Engineer: Which surface of the target does this binder cover? The target is a bacterial phosphoesterase, and the binder is a 72-residue minibinder.
Target sequence: MKLAIISDIHGSITALDQVLSRLDTWQPDHYLLLGDLLNHGPRNPVPEGYNPAAVAERLNELAPYIMAVRGNCDSEVDQMLLAFPITAPYNQLLVDGRRWFMSHGHLYRPDEVQLPADSVFLSGHSHVPVLERQGDQILMNPGSICFPRGELPASYGCYEAGVLSVKSCVDGRELLRLAL
Starting binder sequence: GEPVPVEATWEKDEEGDITVRALGKELTFTPEDKSKKVEVILVQKLNVLGKDWVVVWFEDEDGDWAKISKRI

Co-folded model of the target and the binder:
């Protein structure tokens, strides 16, 4: 099973088209969206290629393969444009016999949820990639495809064959890697 | 349609819910995290697919913001 992990799109069709072009040759089976899909927030600058309607249309083409959670910039009005549920504060998955917990990162911390040992904890929100073991959990943030923060470029996540990775949207190079 | 800022007043009740008065209406919103002090920083009117919405942006004491909307 191939999983793409994408966060913090903020309505940029330019960023979305770039990451989907990267993923085209890999052909993911499913897409995990960690929130902040259509809007950039009241204090951020307008992102390059800001076009929420185009982002919604493009994501709707993938709707049967998407699982999503609500970010701080998502709300009920955004749901009207999207053909998959976006308003859940978190989702839980079973991936290759392992528990995954996905949320945007603004409501839950790894030490606040009672997850089995060796669970994967997915979050976004900070726009900073993270991929590490912490205690008995595996923490992953794929970064933002739109507004990278810190030292690493715009990025996205991949899962295949028991391996998590974070890759650059700019050139496709592997930035972070962790075998489960 | 494009969101349009609107004039609004607001108050917080004892349960931590926020009542916003805008566009001749009174609407109650529940912040996602009631443990933090929040302020309303922007209220907007928005039309999506022929439906009118009030969109409210909250900011907490750490400067983090969140959006909630209600159809009107």
């Amino acid at each position: 099973m191939k999983l793409a992990i994408i966060s913090d799109i903020h309505g940029s069709i330019t960023a979305l088209d770039q990451v989907l072009s990267r993923l085209d040759t890999w052909q993911p089976d499913h897409y995990l969206l960690l929130g902040d899909l259509l809007n950039h927030g009241p204090r951020n600058p307008v992102p390059e290629g800001y076009n929420p309607a185009a982002v919604a249309e493009r994501l709707n083409e993938l709707a049967p393969y998407i699982m999503a959670v609500r970010g701080n910039c998502d709300s009920e009005v955004d749901q009207m444009l999207l053909a998959f549920p976006i308003t859940a504060p978190y989702n839980q998955l079973l991936v290759d016999g392992r528990r995954w917990f996905m949320s945007h990162g603004h409501l839950y911390r790894p030490d606040e949820v009672q997850l089995p040992a060796d669970s994967v904890f997915l979050s976004g929100h900070s726009h900073v990639p993270v991929l590490e073991r912490q205690g008995d959990q595996i923490l992953m943030n794929p970064g933002s495809i739109c507004f990278p923060r810190g030292e690493l470029p715009a990025s996205y996540g991949c899962y295949e064959a028991g391996v998590l990775s974070v890759k650059s949207c700019v050139d496709g190079r592997e930035l972070l890697r962790l075998a489960l | 349609g494009e969101p349009v800022p609107v004039e609004a007043t607001w108050e917080k009740d004892e349960e931590g819910d926020i009542t916003v008065r805008a566009l001749g209406k009174e609407l109650t919103f529940t912040p996602e995290d009631k443990s933090k002090k929040v302020e309303v920083i922007l209220v907007q009117k928005l039309n999506v697919l022929g439906k009118d919405w009030v969109v409210v942006w909250f900011e907490d004491e750490d400067g983090d913001w969140a959006k909630i909307s209600k159809r009107i």

Analyst: It covers a patch made of loops and one helix. The loops bring the target's N39, G41, P42 and R43, then the run from R70 to S75, then H106 and L107. The helix adds E76, V77, D78, M80 and L81. One side is therefore polar and charged, while V77, M80 and L81 form a greasy strip.

Engineer: How does the starting binder meet it?

Analyst: Mostly with β-strands. Binder L46, V48, L49, K51 and W53 lie over the helix. W57 and W65 cover the loop around the target's P42, and E59 forms a salt bridge with the target's R43. K67 pairs with the target's D78, S69 hydrogen-bonds around S75 to V77, and E32 reaches R70 and H106. All of this is computed, not measured: the complexes are predicted structures, and each ranking rests on how favorable the predicted interface looks.

Engineer: The starting design is the baseline, then. The first edit is I68N, on strand 6 between K67 and S69. What does I68 do there?

Analyst: Very little. It only grazes the target's R70, S75 and E76. With N68 the candidate ranks higher, and it becomes the new baseline. N68 hydrogen-bonds to the target's R70, although neighboring K67 loses a hydrogen bond to the backbone of C73 and its packing on D74. A likely reason is that a polar side chain suits this polar stretch better than isoleucine does.

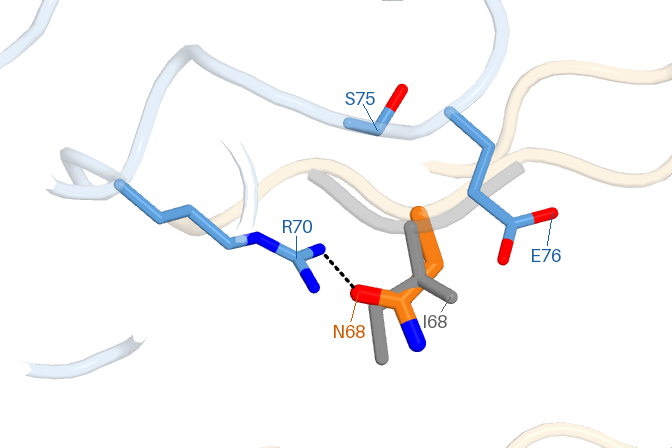
Close-up of I68N, with the old side chain in gray, the new one in orange and the target's R70, S75 and E76 in blue. Here and below, any dashes link polar atoms that lie close in one sampled model; the discussion ignores those that don't recur across predictions.

Engineer: On that baseline, the next candidate carries L42A and L49K. What do the two leucines touch?

Analyst: Binder L42, on strand 4, is just within reach of the target's P42. L49, in the loop after that strand, packs against M80 and L81. The candidate ranks lower, so the baseline stays. A42 has no steady contact, and K49 swaps its greasy packing for a hydrogen bond to the backbone of M80. Losing nonpolar contact probably costs something, but the pair doesn't show which edit matters more.

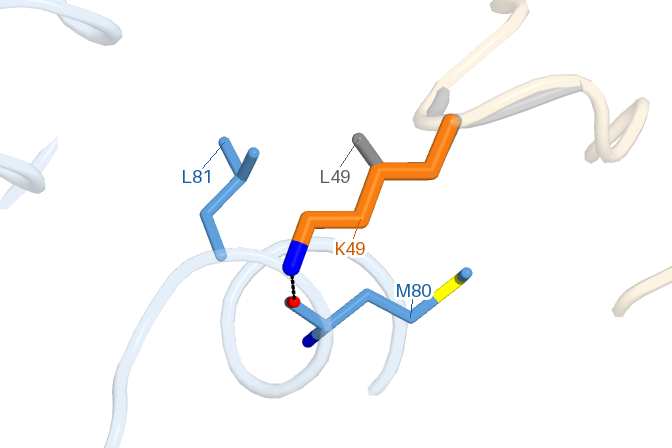
Close-up of L49K, with the target's M80 and L81 shown.

Engineer: What about S69G? S69 is on strand 6, near the start of the target's helix.

Analyst: S69 is busy. Its side chain hydrogen-bonds to the target's S75 and to the backbone of E76 and V77, and it also packs on V77. With glycine, predicted affinity decreases sharply, and the baseline is kept. G69 merely skims S75 and E76. Glycine has no side chain to make those hydrogen bonds, which likely explains the drop.

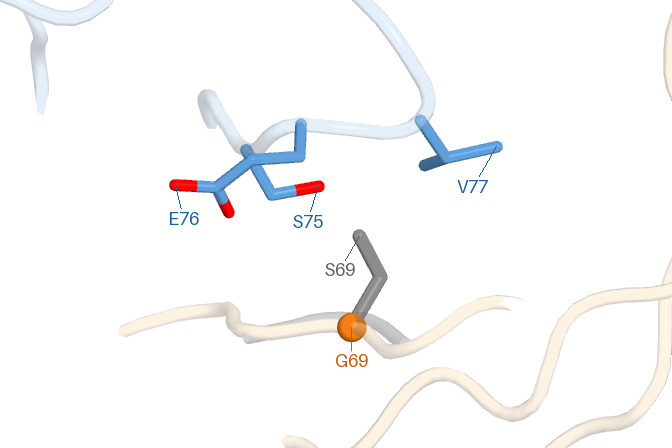
Close-up of S69G, with the target's S75, E76 and V77 shown.

Engineer: Now E32M together with K67R. What is at stake?

Analyst: E32, in a loop, forms a salt bridge with the target's R70, hydrogen-bonds to H106 and packs on R70 and L107. K67, on strand 6, forms a salt bridge with D78, packs on C73 and S75, and has backbone hydrogen bonds to R70 and N72. This candidate ranks below the baseline, which stands. M32 keeps only the packing on L107. R67 keeps the salt bridge and backbone bonds, adds a hydrogen bond to S75 and packs on N39 and C73. Methionine's lack of polar groups may hurt beside R70 and H106, but the pair can't separate the two effects.

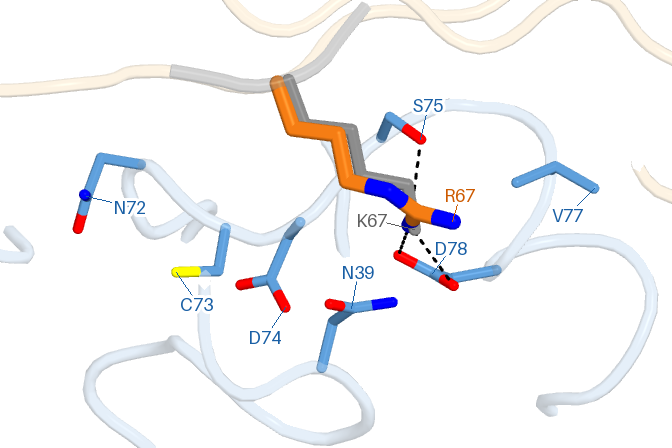
Close-up of K67R in the candidate that also carries E32M, with target residues including N39, C73, S75 and D78 shown.

Engineer: Next is W65Y, on strand 6 by the target's P42 loop.

Analyst: W65 packs on the target's G41, P42, R43 and N44, and its backbone hydrogen-bonds to N72. The tyrosine candidate comes out level with the baseline, which is retained. Y65 still packs on G41, P42 and R43, adds C73, and hydrogen-bonds to N44. The backbone bond to N72 remains. Another aromatic ring seems able to cover much the same surface.

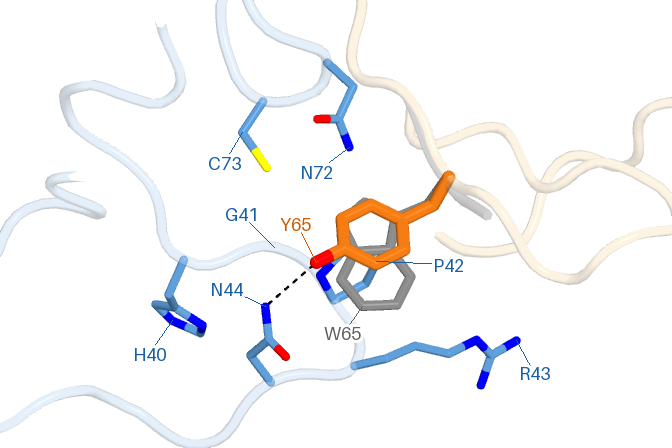
Close-up of W65Y, with target residues including P42, R43, N44 and N72 shown.

Engineer: And W65F, which has a ring but no polar group?

Analyst: The starting contacts are the same: G41, P42, R43 and N44, plus the backbone bond to N72. Again there is no real change in rank, and the baseline holds. F65 packs only on the target's P42 and R43, keeps the N72 bond, and binder I41 loses its packing on P42. The prediction appears tolerant of a smaller contact area here.

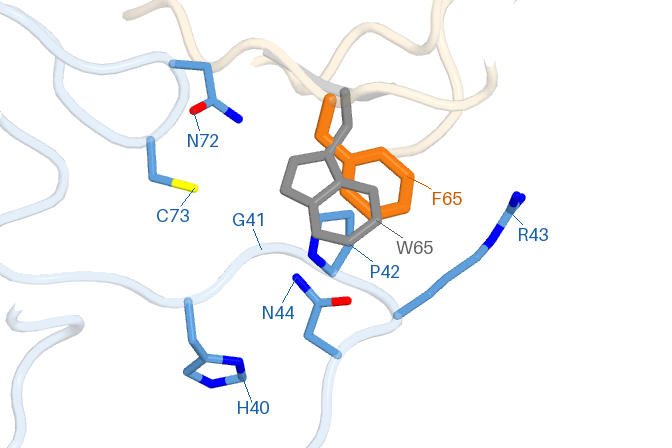
Close-up of W65F, with target residues including P42, R43, N44 and N72 shown.

Engineer: Can K67R be judged alone?

Analyst: Yes, this candidate isolates it. K67 starts with its salt bridge to the target's D78, its packing on C73 and S75, and its backbone bonds to R70 and N72. Alone, the edit still ranks lower, so lysine stays in the baseline. Yet R67 keeps the salt bridge and backbone bonds, and gains a hydrogen bond to S75 and packing on N39. The contacts don't explain the loss. Arginine's greater bulk may fit less well, but that is only a guess.

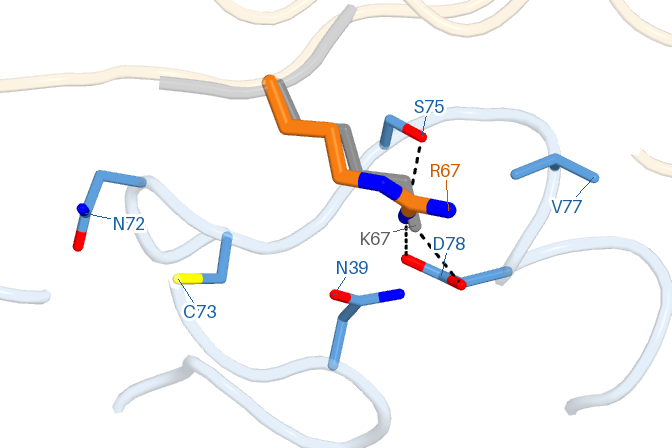
Close-up of K67R as a single edit, with target residues including N39, C73, S75 and D78 shown.

Engineer: V48A trims a side chain on strand 4. What does V48 cover?

Analyst: It packs on the target's V77, M80 and L81, the greasy strip of the helix. Trimming it leaves the ranking essentially unchanged, and the baseline remains. A48 only brushes those three residues, and binder K51 no longer packs on M80. Other nonpolar residues nearby may provide enough cover.

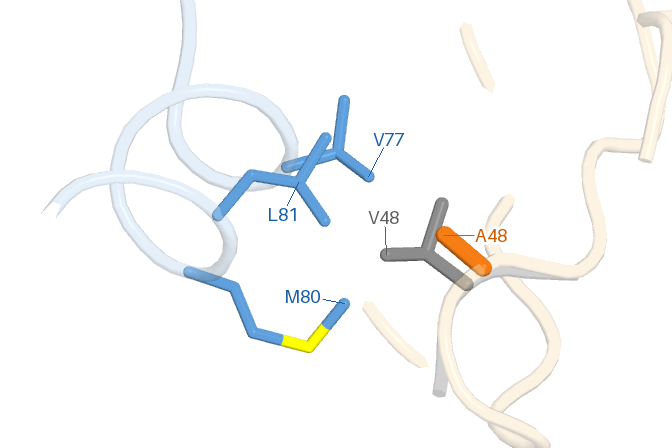
Close-up of V48A, with the target's V77, M80 and L81 shown.

Engineer: K51L and W65E come together next. One removes a charge and the other adds one.

Analyst: K51, on strand 5, packs on the target's M80. W65 has its packing on G41 through N44 and its backbone bond to N72. The candidate performs about as well as the baseline, which is not replaced. L51 still packs on M80. E65 packs on G41, P42 and R43, hydrogen-bonds to the backbone of R43 and keeps the N72 bond. Elsewhere, binder L42 gains packing on P42 and W57 on H40, while L49 loses L81. Glutamate's charge plausibly suits the neighborhood of R43, though two edits at once could hide opposing effects.

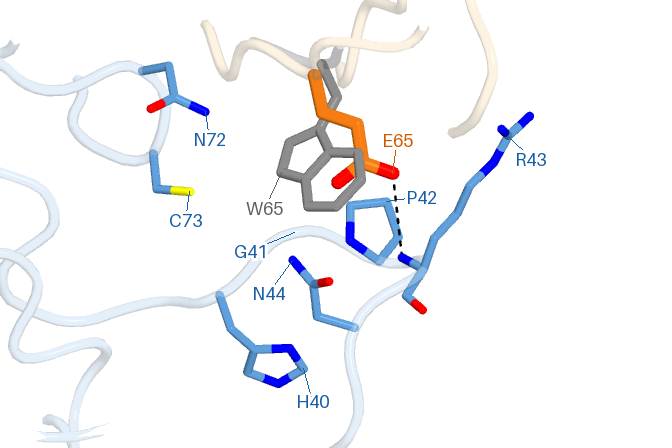
Close-up of W65E in the candidate that also carries K51L, with target residues including P42, R43, N44 and N72 shown.

Engineer: L49I keeps the loop residue greasy but changes its shape. Does that matter?

Analyst: L49 packs on the target's M80 and L81. The isoleucine version is roughly equal to the baseline, so nothing is carried forward. I49 keeps L81 and loses M80. Preserving nonpolar character may be enough to hold the ranking.

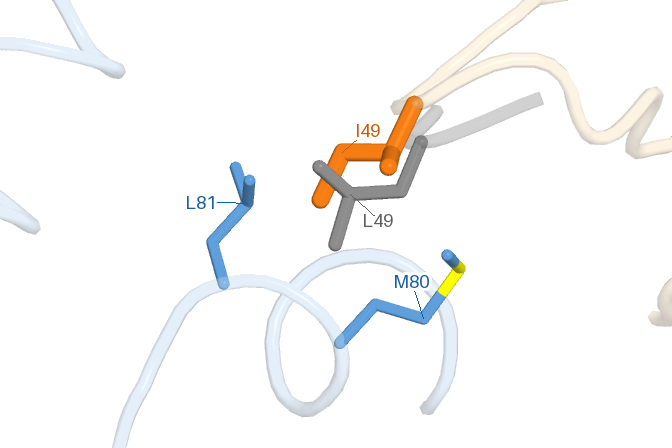
Close-up of L49I, with the target's M80 and L81 shown.

Engineer: E59R reverses a charge on strand 5. What is E59 paired with?

Analyst: The target's R43, through a salt bridge. Predicted affinity decreases, and the baseline keeps E59. R59 finds no steady contact, and W65 loses its packing on N44. Two positive charges should repel, so giving up the salt bridge here is a likely cause.

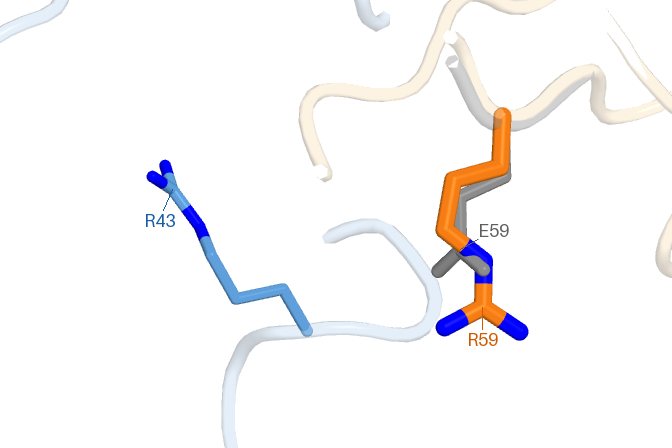
Close-up of E59R, with the target's R43 shown.

Engineer: K37E is another charge reversal, this time in a loop.

Analyst: K37 has no steady contact with the target. The swap makes no meaningful difference, and the baseline is unchanged. E37 has no steady contact either, which fits a position outside the interface.

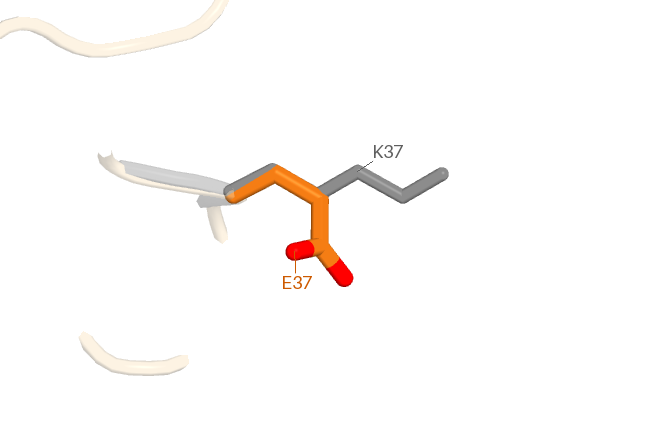
Close-up of K37E, where no target residue is close enough to be drawn.

Engineer: Then L46I with S69Y. What do they replace?

Analyst: L46, on strand 4, packs on the target's V77. S69 has the hydrogen bonds to S75 and to the backbone of E76 and V77, plus packing on V77. The candidate falls far below the baseline, which survives. Neither new side chain is placed confidently, so their contacts can't be read. Tyrosine's bulk may be a poor fit where serine sat, but L46I can't be excluded as a contributor.

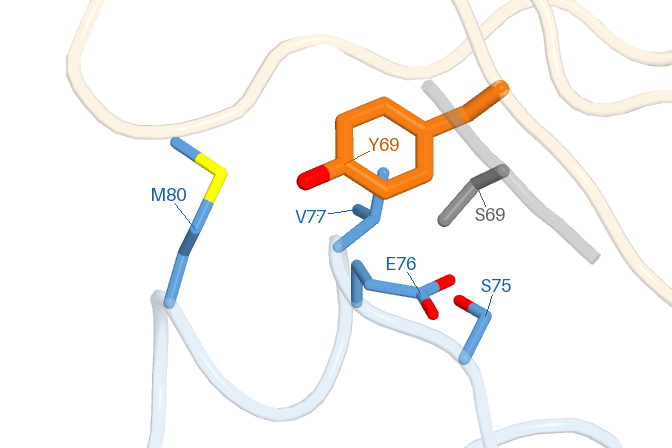
Close-up of S69Y in the candidate that also carries L46I, with the target's S75, E76, V77 and M80 shown.

Engineer: Next, D33F is paired with K67R. Does D33 do much?

Analyst: It sits in a loop and only grazes the target's L107. K67 holds D78, C73 and S75, with backbone bonds to R70 and N72. This candidate also ranks lower, and the baseline stays. F33 still only grazes L107. R67 keeps the salt bridge and backbone bonds, hydrogen-bonds to S75 and packs on N39, C73 and S75. Binder K34 now packs on L107 but sits near the like-charged R109, E32 loses its bond to H106, and S69 gains a backbone bond to E76. K67R already ranks lower alone, so D33F's own effect stays unknown.

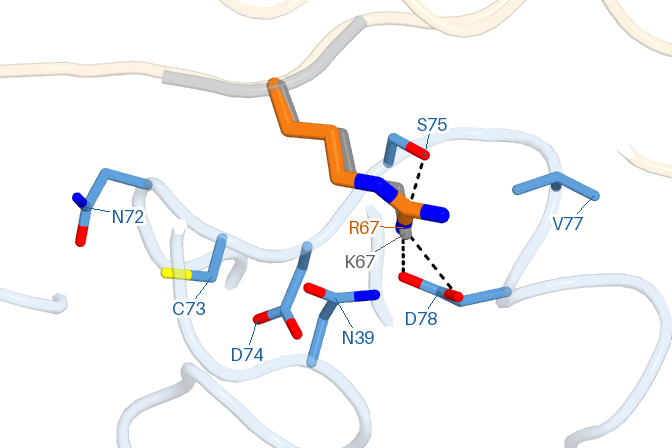
Close-up of K67R in the candidate that also carries D33F, with target residues including N39, C73, S75 and D78 shown.

Engineer: V48F and E59R together: a larger greasy residue and a charge reversal.

Analyst: V48 packs on the target's V77, M80 and L81, and E59 forms the salt bridge with R43. The candidate ranks far lower, leaving the baseline in place. F48 packs on M80 and L81 but not V77, and R59 sits near the like-charged R43. Binder L42 gains P42, while I41 loses it and L49 loses both M80 and L81. Charge repulsion probably contributes, since E59R ranks lower alone. The phenylalanine may add to the damage, but it isn't isolated.

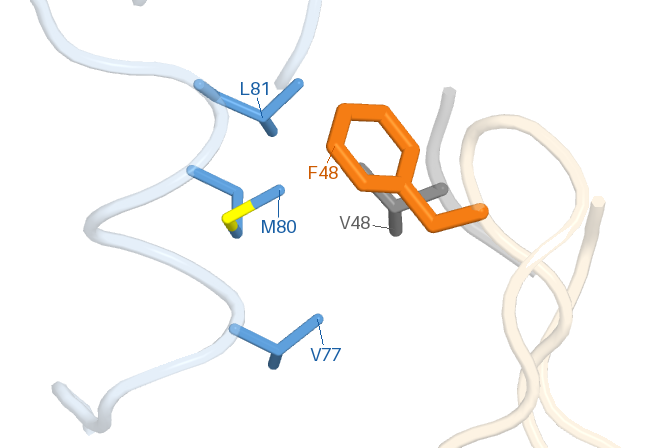
Close-up of V48F in the candidate that also carries E59R, with the target's V77, M80 and L81 shown.

Engineer: And E32Q with V40S?

Analyst: E32 has its salt bridge with the target's R70, a hydrogen bond to H106 and packing on R70 and L107. V40, on strand 4, has no steady contact. The candidate ranks higher and becomes the new baseline. Q32 gives up the salt bridge but keeps H106 and the packing on R70, and its side chain hydrogen-bonds to the backbone of N72 and D74. S40 still touches nothing. Nearby, D33 gains L107, L42 gains P42 and S69 gains a backbone bond to E76, while I41 loses P42 and W65 loses G41 and N44. The new hydrogen bonds may repay the lost charge pair, but V40S can't be ruled out as a contributor.

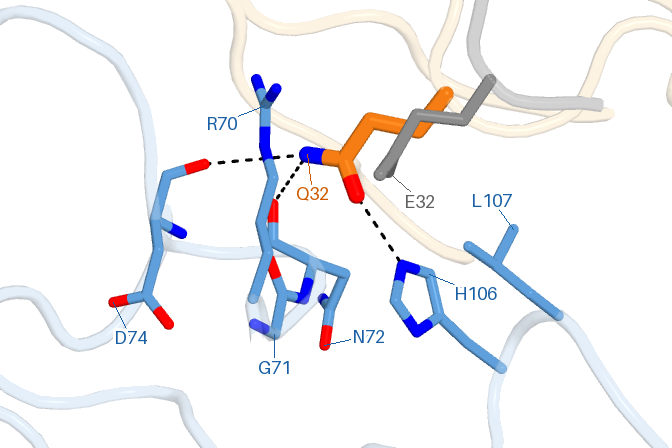
Close-up of E32Q in the candidate that also carries V40S, with target residues including R70, N72, D74 and H106 shown.

Engineer: Where does that leave the overall best?

Analyst: It is this last baseline, carrying I68N, E32Q and V40S. It ranks far above the starting design, with a confidently predicted interface. Whether it binds in reality is unknown.
Final binder sequence: GEPVPVEATWEKDEEGDITVRALGKELTFTPQDKSKKVESILVQKLNVLGKDWVVVWFEDEDGDWAKNSKRI

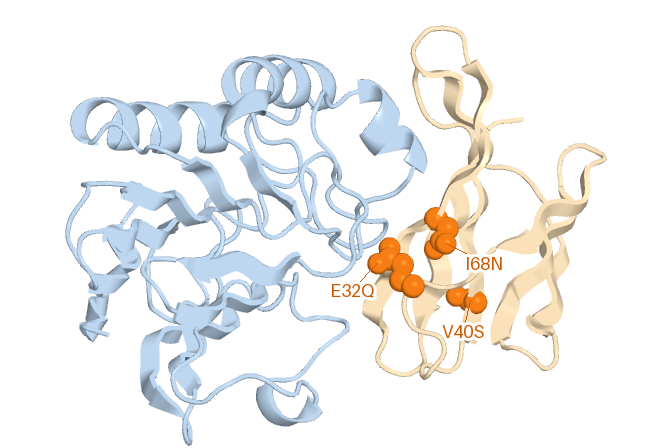
The whole final complex, with the target in pale blue, the binder in pale orange and the side chains that differ from the start as orange spheres.

Engineer: What does this target want from a binder?

Analyst: The predictions favor a small polar side chain at position 69, where serine meets S75, E76 and V77. Glycine ranks far lower, and tyrosine does too, though alongside L46I. They favor lysine at 67 facing D78; arginine ranks lower even with the salt bridge intact. At 59 they favor a negative charge opposite R43, and a positive one is best avoided.

Engineer: And the rest of the surface?

Analyst: Over M80 and L81, position 49 looks best kept nonpolar: isoleucine holds level, while lysine ranks lower in a pair with L42A. Position 48 tolerates trimming to alanine, and phenylalanine is doubtful. Position 65 is forgiving, accepting tyrosine or phenylalanine, and glutamate when paired with K51L. Near R70, polar side chains look favorable: asparagine at 68 on its own evidence, glutamine at 32 with the caveat that V40S came with it. Position 37 makes no contact, so it offers little to gain or lose.